# Editing an antibody against an ArsR family regulator

The target is an ArsR family transcriptional regulator from an unclassified Brevundimonas: MDQDAAITAFGALATPSRVDILRLLATQAPPEGLKSGEIARRLNVQQNTLSTQLMMLSHARLVLHRREGRSIFYRLDRENLRALADFILVDCGGGSVEAKRRRAA

The starting binder is an antibody Fv: VH: QVQLVQSGAEVKKPGASVKVSCKASGYTFTNYAIHWVRQAPGQGLEWMGTIHPGEDFINYAQKFQGRVSMTRDTSTSTVYMELSSLRYEDTAVYYCARQDPGDDEEYDFFLVARLDYWGQGTLVTVSS VL: QSVLTQPASVSGSPGQSITISCTGTSSDIEDDYVVSWYQQHPGKAPKLMIYEDDERPSGVSSRFSGSKSGNTASLTISGLQAEDEADYYCFSEASNFVYVFGGGTKLTVL

Backbone model:
């Protein structure tokens, strides 16, 4: 994951409501995801407000969407979330520490 | 009543820049995305990009990436579109249009490409 | 690359019904894309006629209707009138907040 993509993803995560959406999808969504109306009901927010938050998350590649009829199903982009975590751990410090430790041994 | 009022016509030389304004009134400015759409003489409509003035969200059509800049001023309820390095083919009428997210529980607003109110258009002519 | 294909022109006589098609033809347009339709008279801004494939805004004549089957959306104008002579555009999100207009269809009323 490049730095610009990581900055965009961090910006999207910097809001409690967007974190709540990601946690809901991570812990309670079936493999096909949840409809936006169901997410709104579970989080007790208006659907128009939720739609803006889902737009930010989708643009940042933190969620994926699939249309089925008149419904949109949202699920985590687990691959990209892992890439973001790897950016922190590897590119910002963790991987360098791991590599140095192995070489010294 | 919802209204989008754009700045007046402009004549520019190739290589210059133009900045078109779109002033919104009659609604909560920060709750609705604004799209910029252009139309060259005798041609169809061409989507240029979207700005959501209430969020840090801007997305440009690939064709204009690197030449277009969209900004907003919430104190005046105005969005701006600036197009740089102008060419003869940039001669067009430039429109702003509001995206209505709607109230449908089954649809998400960004999939409802619903441009309910349009500005009057701004003619930009690029000539030597 | 996302493309919405419309016929360049259609024509009809007063009182007839006509249909304008809009077909998604790129890998980025899913079978279930959502379409809106716009009418544009010469020298005027476009006007929203249909949204969410088949919904009509308040103030738009019931002579205008929309439908969608597979990856083809259709705008149907019944009881064709002289003032319906205009250009018509379909519009949709193609992918992740990238939007596209169809090429436009010139409707002539003969």
């Amino acid at each position: 994951m490049d730095q610009d993509a990581a900055i965009t993803a961090f910006g999207a995560l910097a809001t409690p409501s967007r974190v709540d959406i990601l946690r809901l999808l991570a812990t309670q969504a079936p493999p096909e995801g949840l409809k936006s109306g169901e997410i709104a009901r579970r989080l007790n927010v208006q659907q128009n407000t939720l739609s803006t938050q889902l737009m930010m998350l989708s643009h940042a590649r933190l969620v994926l969407h699939r249309r089925e009829g008149r419904s949109i199903f949202y699920r985590l982009d687990r691959e990209n979330l892992r890439a973001l975590a790897d950016f922190i751990l590897v590119d910002c410090g963790g991987g360098s520490v791991e590599a140095k430790r192995r070489r010294a041994a | 009543q919802v209204q989008l009022v754009q700045s007046g016509a402009e004549v520019k030389k190739p290589g210059a820049s133009v900045k078109v304004s779109c002033k919104a009134s009659g609604y909560t400015f920060t709750n609705y995305a604004i799209h910029w759409v252009r139309q060259a003489p005798g041609q169809g409509l061409e989507w240029m990009g979207t700005i959501h003035p209430g969020e840090d969200f801007i997305n440009y059509a690939q064709k204009f990436q690197g030449r277009v800049s969209m900004t907003r001023d919430t104190s005046t309820s105005t969005v701006y579109m600036e197009l740089s390095s102008l060419r003869y083919e940039d001669t067009a009428v430039y429109y702003c249009a509001r995206q209505d997210p709607g109230d449908d529980e089954e649809y998400d607003f960004f999939l409802v490409a619903r441009l309910d109110y349009w500005g009057q258009g701004t003619l930009v002519t690029v000539s030597s | 690359q996302s493309v919405l294909t419309q016929p360049a022109s259609v024509s009809g006589s007063p009182g007839q019904s006509i249909t304008i098609s809009c077909t998604g033809t790129s890998s980025d347009i899913e079978d279930d894309y959502v379409v809106s339709w716009y009418q544009q008279h010469p020298g005027k801004a476009p006007k929203l006629m249909i949204y969410e494939d088949d919904e009509r805004p308040s103030g738009v004549s019931s002579r205008f209707s929309g439908s969608k089957s597979g990856n083809t959306a259709s705008l149907t104008i019944s009881g064709l009138q002289a003032e319906d002579e205009a250009d018509y555009y379909c519009f949709s999100e193609a992918s992740n907040f990238v939007y596209v207009f169809g090429g436009g269809t010139k409707l002539t009323v003969l």

The site spans a helical stretch of the target, including S51, T52 and M55, and a neighboring strand-and-loop region bearing R67, R70, I72 and Y74. Residues are numbered sequentially along each chain, rather than by an antibody convention.

All structures and binding effects here are computed; nothing has been measured. Each mutant is made from the incumbent, the best design so far, and compared with it.

## Heavy-chain F109Y/F110Y

Problem: In CDR-H3, F109 rests against target S51 and T52, and F110 against target M55. What does adding a hydroxyl to each ring do?

Solution: Predicted binding is stronger, and the mutant becomes the incumbent. Y110 covers all three target residues, while Y109 only grazes target Q47 and S51. Tyrosine plausibly suits this mixed polar and greasy surface, though neither edit is tested alone.

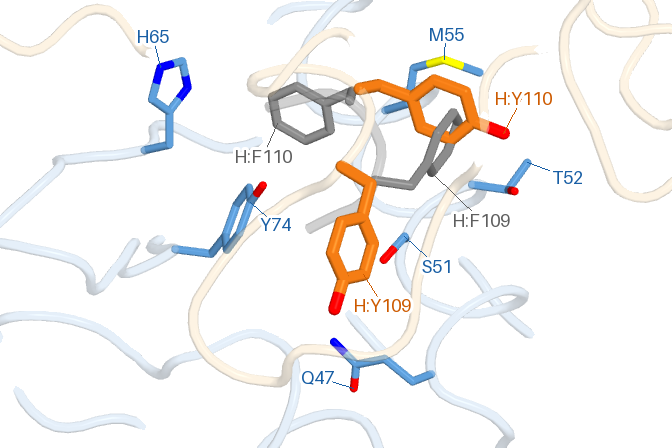
Heavy-chain F109Y/F110Y near target S51, T52 and M55, with old side chains gray, new ones orange and target residues blue. Dashes in these pictures mark polar contacts in a single prediction; a bond that most other predictions lack is treated as absent in the text.

## Heavy-chain N59A/Y110H and light-chain D32W

Problem: Heavy-chain N59 brushes target H59, Y110 covers the target helix, and light-chain D32 forms a salt bridge with target R67. Can alanine, histidine and tryptophan replace them?

Solution: Predicted binding is far weaker, with no reliable pose. Losing both the tyrosine and the charge pair may be responsible.

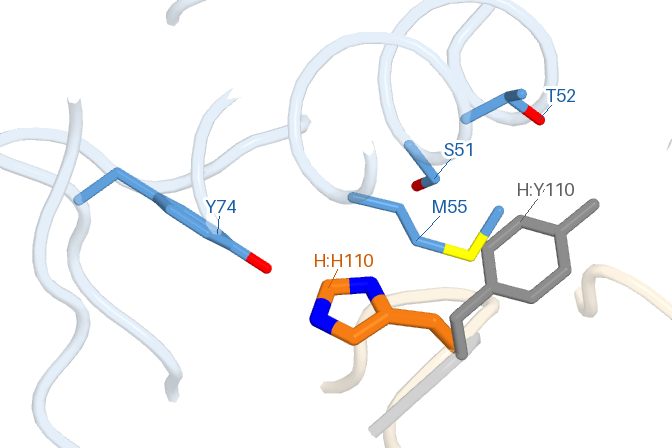
Heavy-chain Y110H beside target S51, T52 and M55.

## Heavy-chain G102F and light-chain Y33N

Problem: G102 has no steady target contact, and Y33 just reaches target R67. What happens when one grows and the other shrinks?

Solution: The pair is expected to reduce affinity, and the pose is uncertain. Contacts offer little explanation; CDR-H3 may need glycine's flexibility.

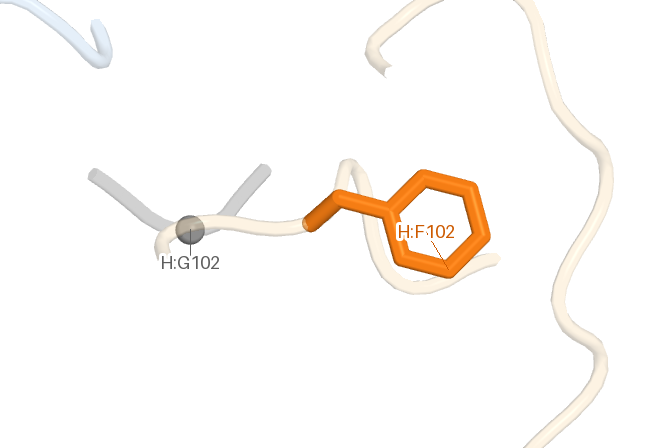
Heavy-chain G102F, with no target residue close enough to draw.

## Heavy-chain F57Y/N59T and light-chain D54P

Problem: Heavy-chain F57 lies against target M55, M56 and H59, heavy-chain N59 skims that histidine, and light-chain D54 pairs with target R70. How do these replacements fare?

Solution: Predicted binding is weaker. Y57 adds a hydrogen bond to target H59, but T59 and P54 make no steady contact. The lost salt bridge may outweigh the gain.

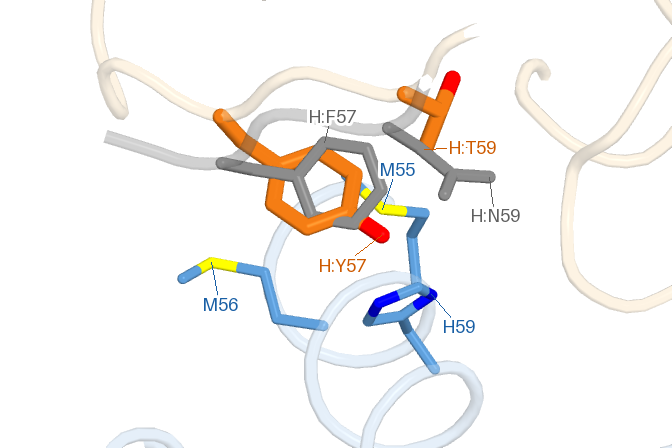
Heavy-chain F57Y/N59T near target M55, M56 and H59.

## Heavy-chain Y107N and light-chain N96S

Problem: Y107 leans on target R70 and I72, and N96 on target H59. What do smaller polar residues do here?

Solution: They are predicted to be severely damaging, and no dependable pose emerges. Asparagine probably cannot replace the broad ring against arginine and isoleucine.

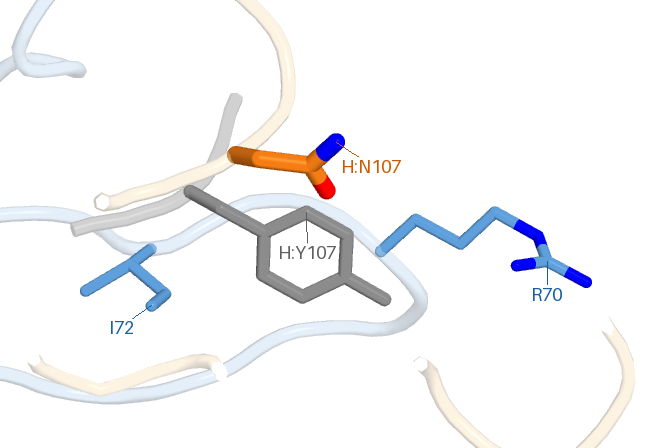
Heavy-chain Y107N beside target R70 and I72.

## Heavy-chain G102R/D103E and light-chain D32Q

Problem: G102 and D103 lack steady target contacts, while D32 pairs with target R67. What follows from lengthening all three?

Solution: Affinity is expected to fall sharply, and the pose is unresolved. Glutamine cannot form the salt bridge, and replacing glycine may again disturb the loop.

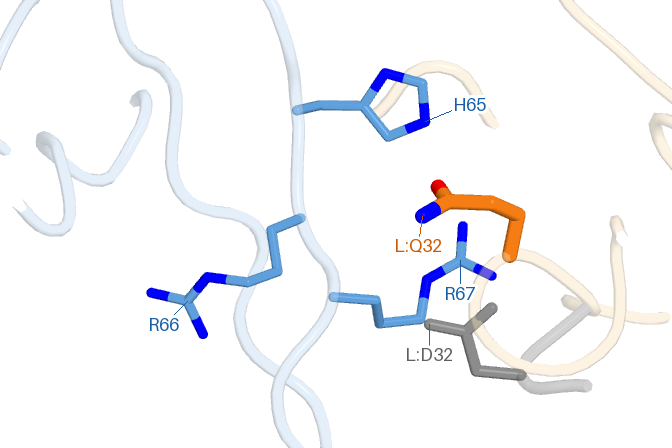
Light-chain D32Q near target H65, R66 and R67, with the mutant laid onto the earlier pose.

## Heavy-chain F57M/E106D and light-chain E93V

Problem: F57 contacts target M55, M56 and H59, E106 bonds backbone to backbone with target I72, and E93 has no steady partner. What do methionine, a shorter acid and valine bring?

Solution: The edits are expected to enhance affinity, giving a new incumbent. D106 keeps the backbone bond, contacts target S71 and gains a salt bridge with target K35. M57 settles against target T52 and M55, while V93 still has no partner. The shorter acid may position its charge better, but the credit is shared.

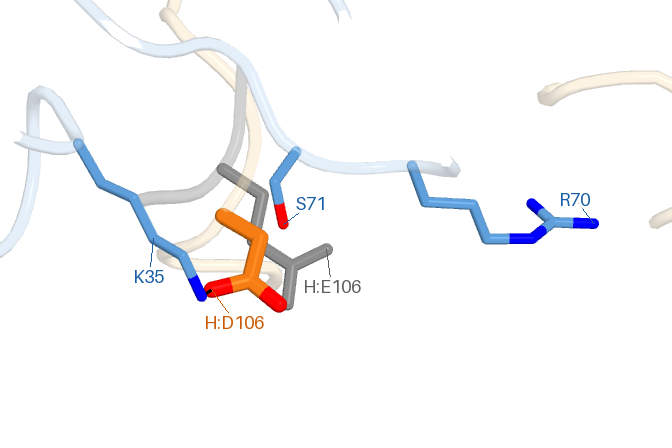
Heavy-chain E106D among target K35, R70 and S71.

## Heavy-chain Y110W and light-chain S95A

Problem: Y110 covers target S51, T52 and M55, now with a hydrogen bond to T52. S95 makes a backbone hydrogen bond with target H65. How do tryptophan and alanine compare?

Solution: Predicted binding is weaker. W110 retains the hydrogen bond but no longer nestles against target T52, and A95 loses contact. The bulkier ring may fit less closely.

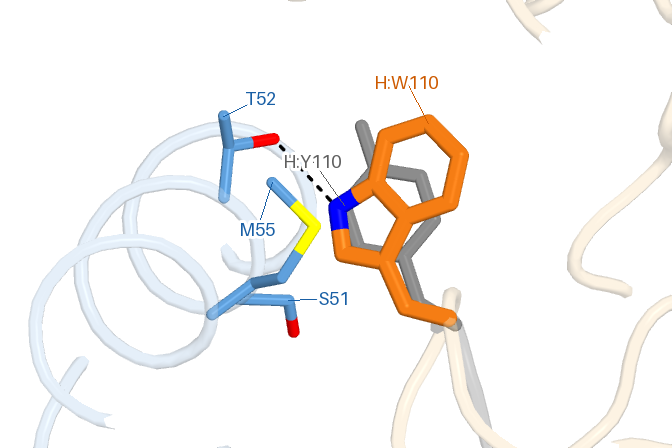
Heavy-chain Y110W against target S51, T52 and M55.

## Heavy-chain N59Y/Y110F

Problem: N59 lightly touches target M55 and H59, and Y110 hydrogen-bonds to target T52. What if the first gains a ring and the second sheds its hydroxyl?

Solution: The combination is predicted to be highly damaging. Y59 presses against both its neighbors and F110 keeps its packing, but the bond to target T52 disappears. That hydroxyl may matter more than added contact.

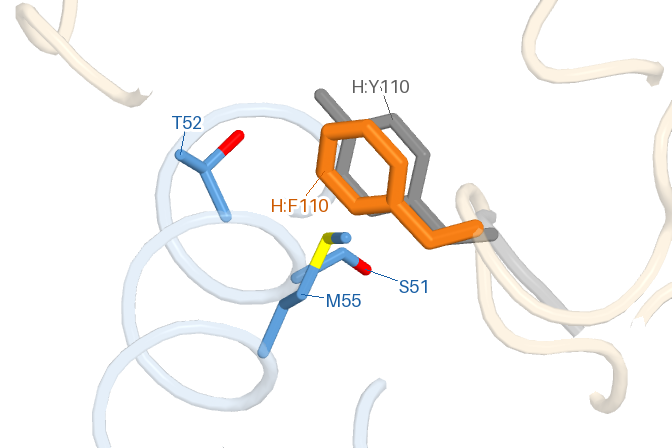
Heavy-chain Y110F against target S51, T52 and M55.

## Heavy-chain Y107F/Y110R

Problem: Y107 lies against target R70 and hydrogen-bonds to it, while Y110 does likewise with target T52. Can phenylalanine and arginine serve instead?

Solution: Predicted binding is much weaker, without a trustworthy pose. Both hydroxyls are gone, and added positive charge probably suits this arginine-rich site poorly.

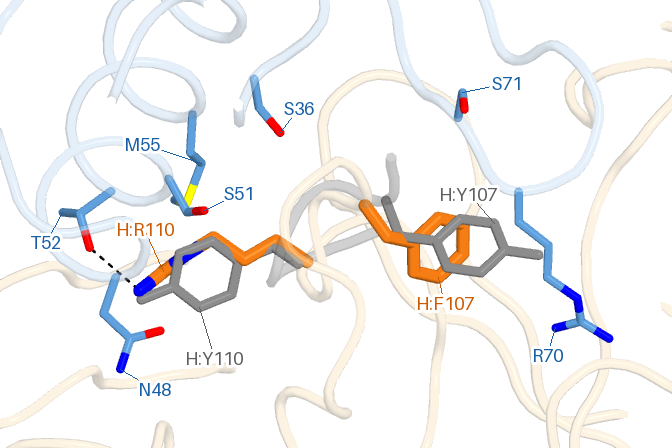
Heavy-chain Y107F/Y110R near target S51, T52, M55 and R70.

## Light-chain E30G/S95K

Problem: E30 grazes target R67, and S95 bonds through the backbone with target H65. What does a more positive light chain do?

Solution: It is expected to reduce affinity. Neither new residue holds a contact, and heavy-chain E105 and D106 lose salt bridges with target R41 and K35. The effect may therefore be partly indirect.

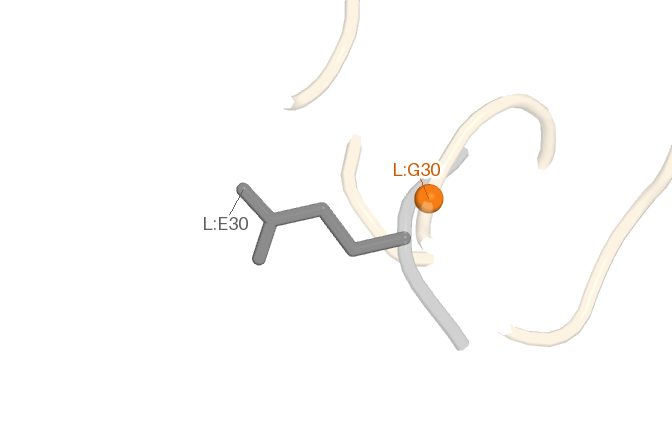
Light-chain E30G, with the old binder laid onto the new pose and no target residue close enough to draw.

## Heavy-chain D106E/Y109D and light-chain V93E

Problem: D106 pairs with target K35, Y109 meets target N48 and S51, and V93 has no steady contact. How does this more acidic mutant fare?

Solution: Predicted binding is far weaker, and no convincing pose forms. Two edits of an earlier gain are reversed and a ring is removed, so the cause is unclear. Negative charge alone is evidently insufficient.

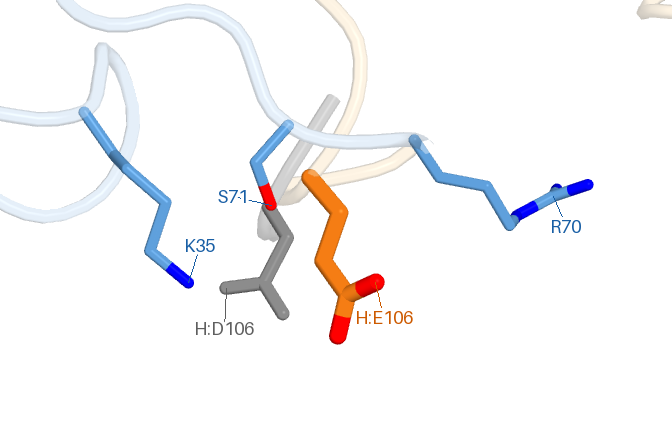
Heavy-chain D106E near target K35, R70 and S71.

## Heavy-chain D108N/Y110F

Problem: D108 hydrogen-bonds to target S51 and Y74, and Y110 to target T52. What do two conservative edits do?

Solution: They are expected to reduce affinity greatly. N108 still bonds to target Y74 and to the backbone of S51, but F110 again lacks the bond to T52. The repeat points toward the hydroxyl, although the lost charge may contribute.

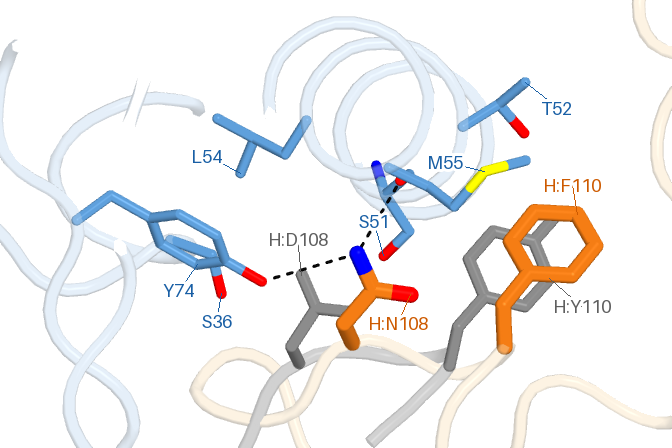
Heavy-chain D108N/Y110F near target S51, T52, M55 and Y74.

## Light-chain E52K/F97I

Problem: E52 makes a backbone hydrogen bond with target R70, and F97 sits against target M55, S58 and H59. What do a reversed charge and a branched side chain do?

Solution: Predicted binding is much weaker. K52 scarcely reaches target R70, plausibly through repulsion, and I97 loses target H59.

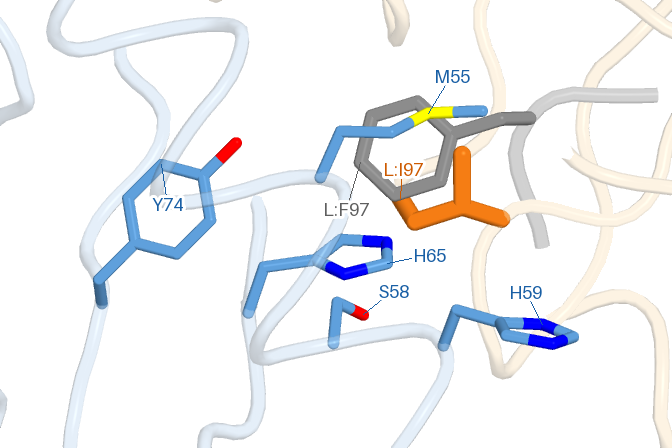
Light-chain F97I beside target M55, S58 and H59.

## Heavy-chain N31G/Y109K

Problem: N31 brushes target N48, while Y109 rests on it and makes a backbone bond with target S51. Will glycine and lysine fit?

Solution: The pair is predicted to be severely damaging, leaving the pose undetermined. Charge of either sign at 109 has now accompanied a large loss, suggesting that a neutral ring fits better.

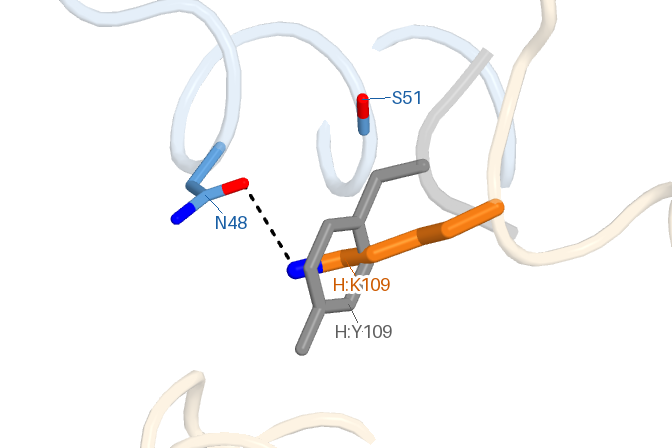
Heavy-chain Y109K near target N48 and S51.

## Heavy-chain N31D/D116N

Problem: N31, in CDR-H1, skims target N48, and D116 has no steady target contact. What happens when amide and acid trade places?

Solution: The exchange is predicted to be advantageous and becomes the incumbent. The pose shifts: D31 meets target Q46 and makes a backbone bond with N48, while N116 remains without contact. Heavy-chain E55 gains a salt bridge with target R18, although D106 loses its bridge with target K35. The benefit may come from the overall reseating.

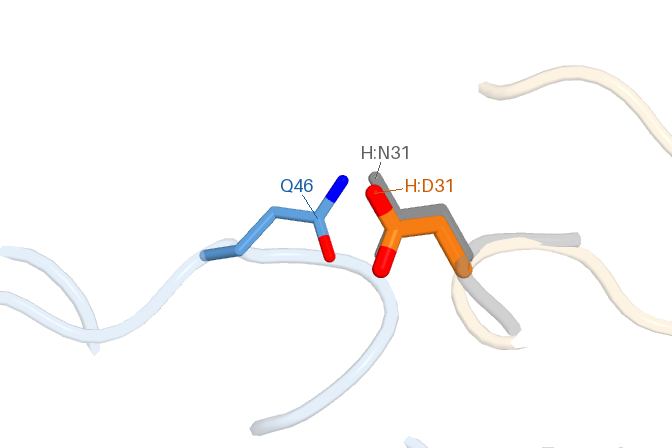
Heavy-chain N31D near target Q46, with the old binder laid onto the new pose.

## Heavy-chain D31N/Y109D/L111F

Problem: D31 contacts target Q46 and N48, Y109 rests on N48, and L111 nestles among target R67, R70, S71 and I72. How does this trio fare?

Solution: Predicted binding is far weaker, and the pose moves. N31 loses target Q46, D109 moves to target S51, and F111 contacts target H65 and I72. Salt bridges with target R18 and R41 vanish. Phenylalanine may be too bulky for leucine's niche, but the edits cannot be separated.

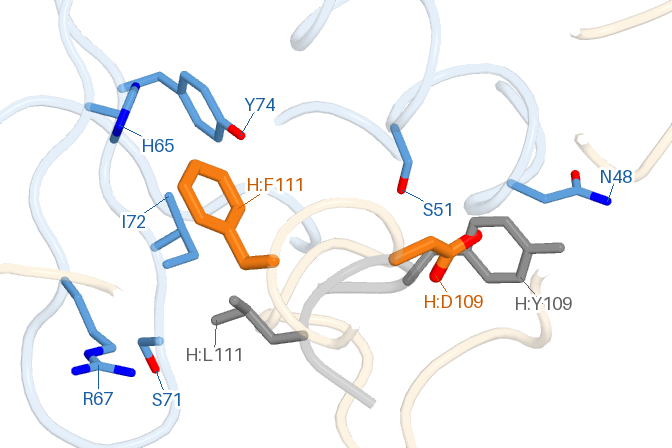
Heavy-chain Y109D/L111F near target N48, S51, H65, R67 and I72.

## What this target wants

The best design carries heavy-chain N31D/F57M/E106D/F109Y/F110Y/D116N and light-chain E93V. Its modelled interface is confident, and its predicted binding is far stronger than the start's.

Its sequence is: VH: QVQLVQSGAEVKKPGASVKVSCKASGYTFTDYAIHWVRQAPGQGLEWMGTIHPGEDMINYAQKFQGRVSMTRDTSTSTVYMELSSLRYEDTAVYYCARQDPGDDEDYDYYLVARLNYWGQGTLVTVSS VL: QSVLTQPASVSGSPGQSITISCTGTSSDIEDDYVVSWYQQHPGKAPKLMIYEDDERPSGVSSRFSGSKSGNTASLTISGLQAEDEADYYCFSVASNFVYVFGGGTKLTVL

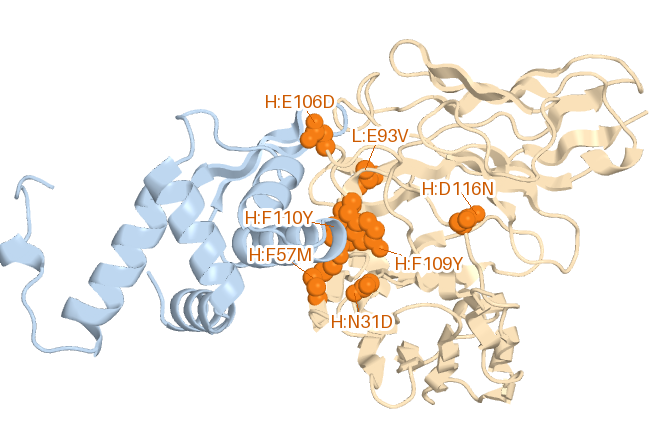
The final complex, target pale blue and binder pale orange, with side chains that differ from the start as orange spheres.

The predictions favor a CDR-H3 that combines packing with hydrogen bonding. Heavy-chain Y110 covers target S51, T52 and M55, Y107 engages target R70, Y109 rests on target N48, and L111 fits beside target I72. Heavy-chain M57 and light-chain F97 add nonpolar cover around target M55.

They also favor well-placed acids: heavy-chain E55 at target R18, D106 at target R41, D108 at target S36 and S51, D31 near target Q46, and light-chain E52 and D53 at target R70.

Because every mutant combines edits, the cautions are inferences. The predictions argue against replacing heavy-chain Y107, Y110 or G102, putting a charge at heavy-chain 109, stripping the light-chain acids near the target's arginines, and adding positive side chains at this site.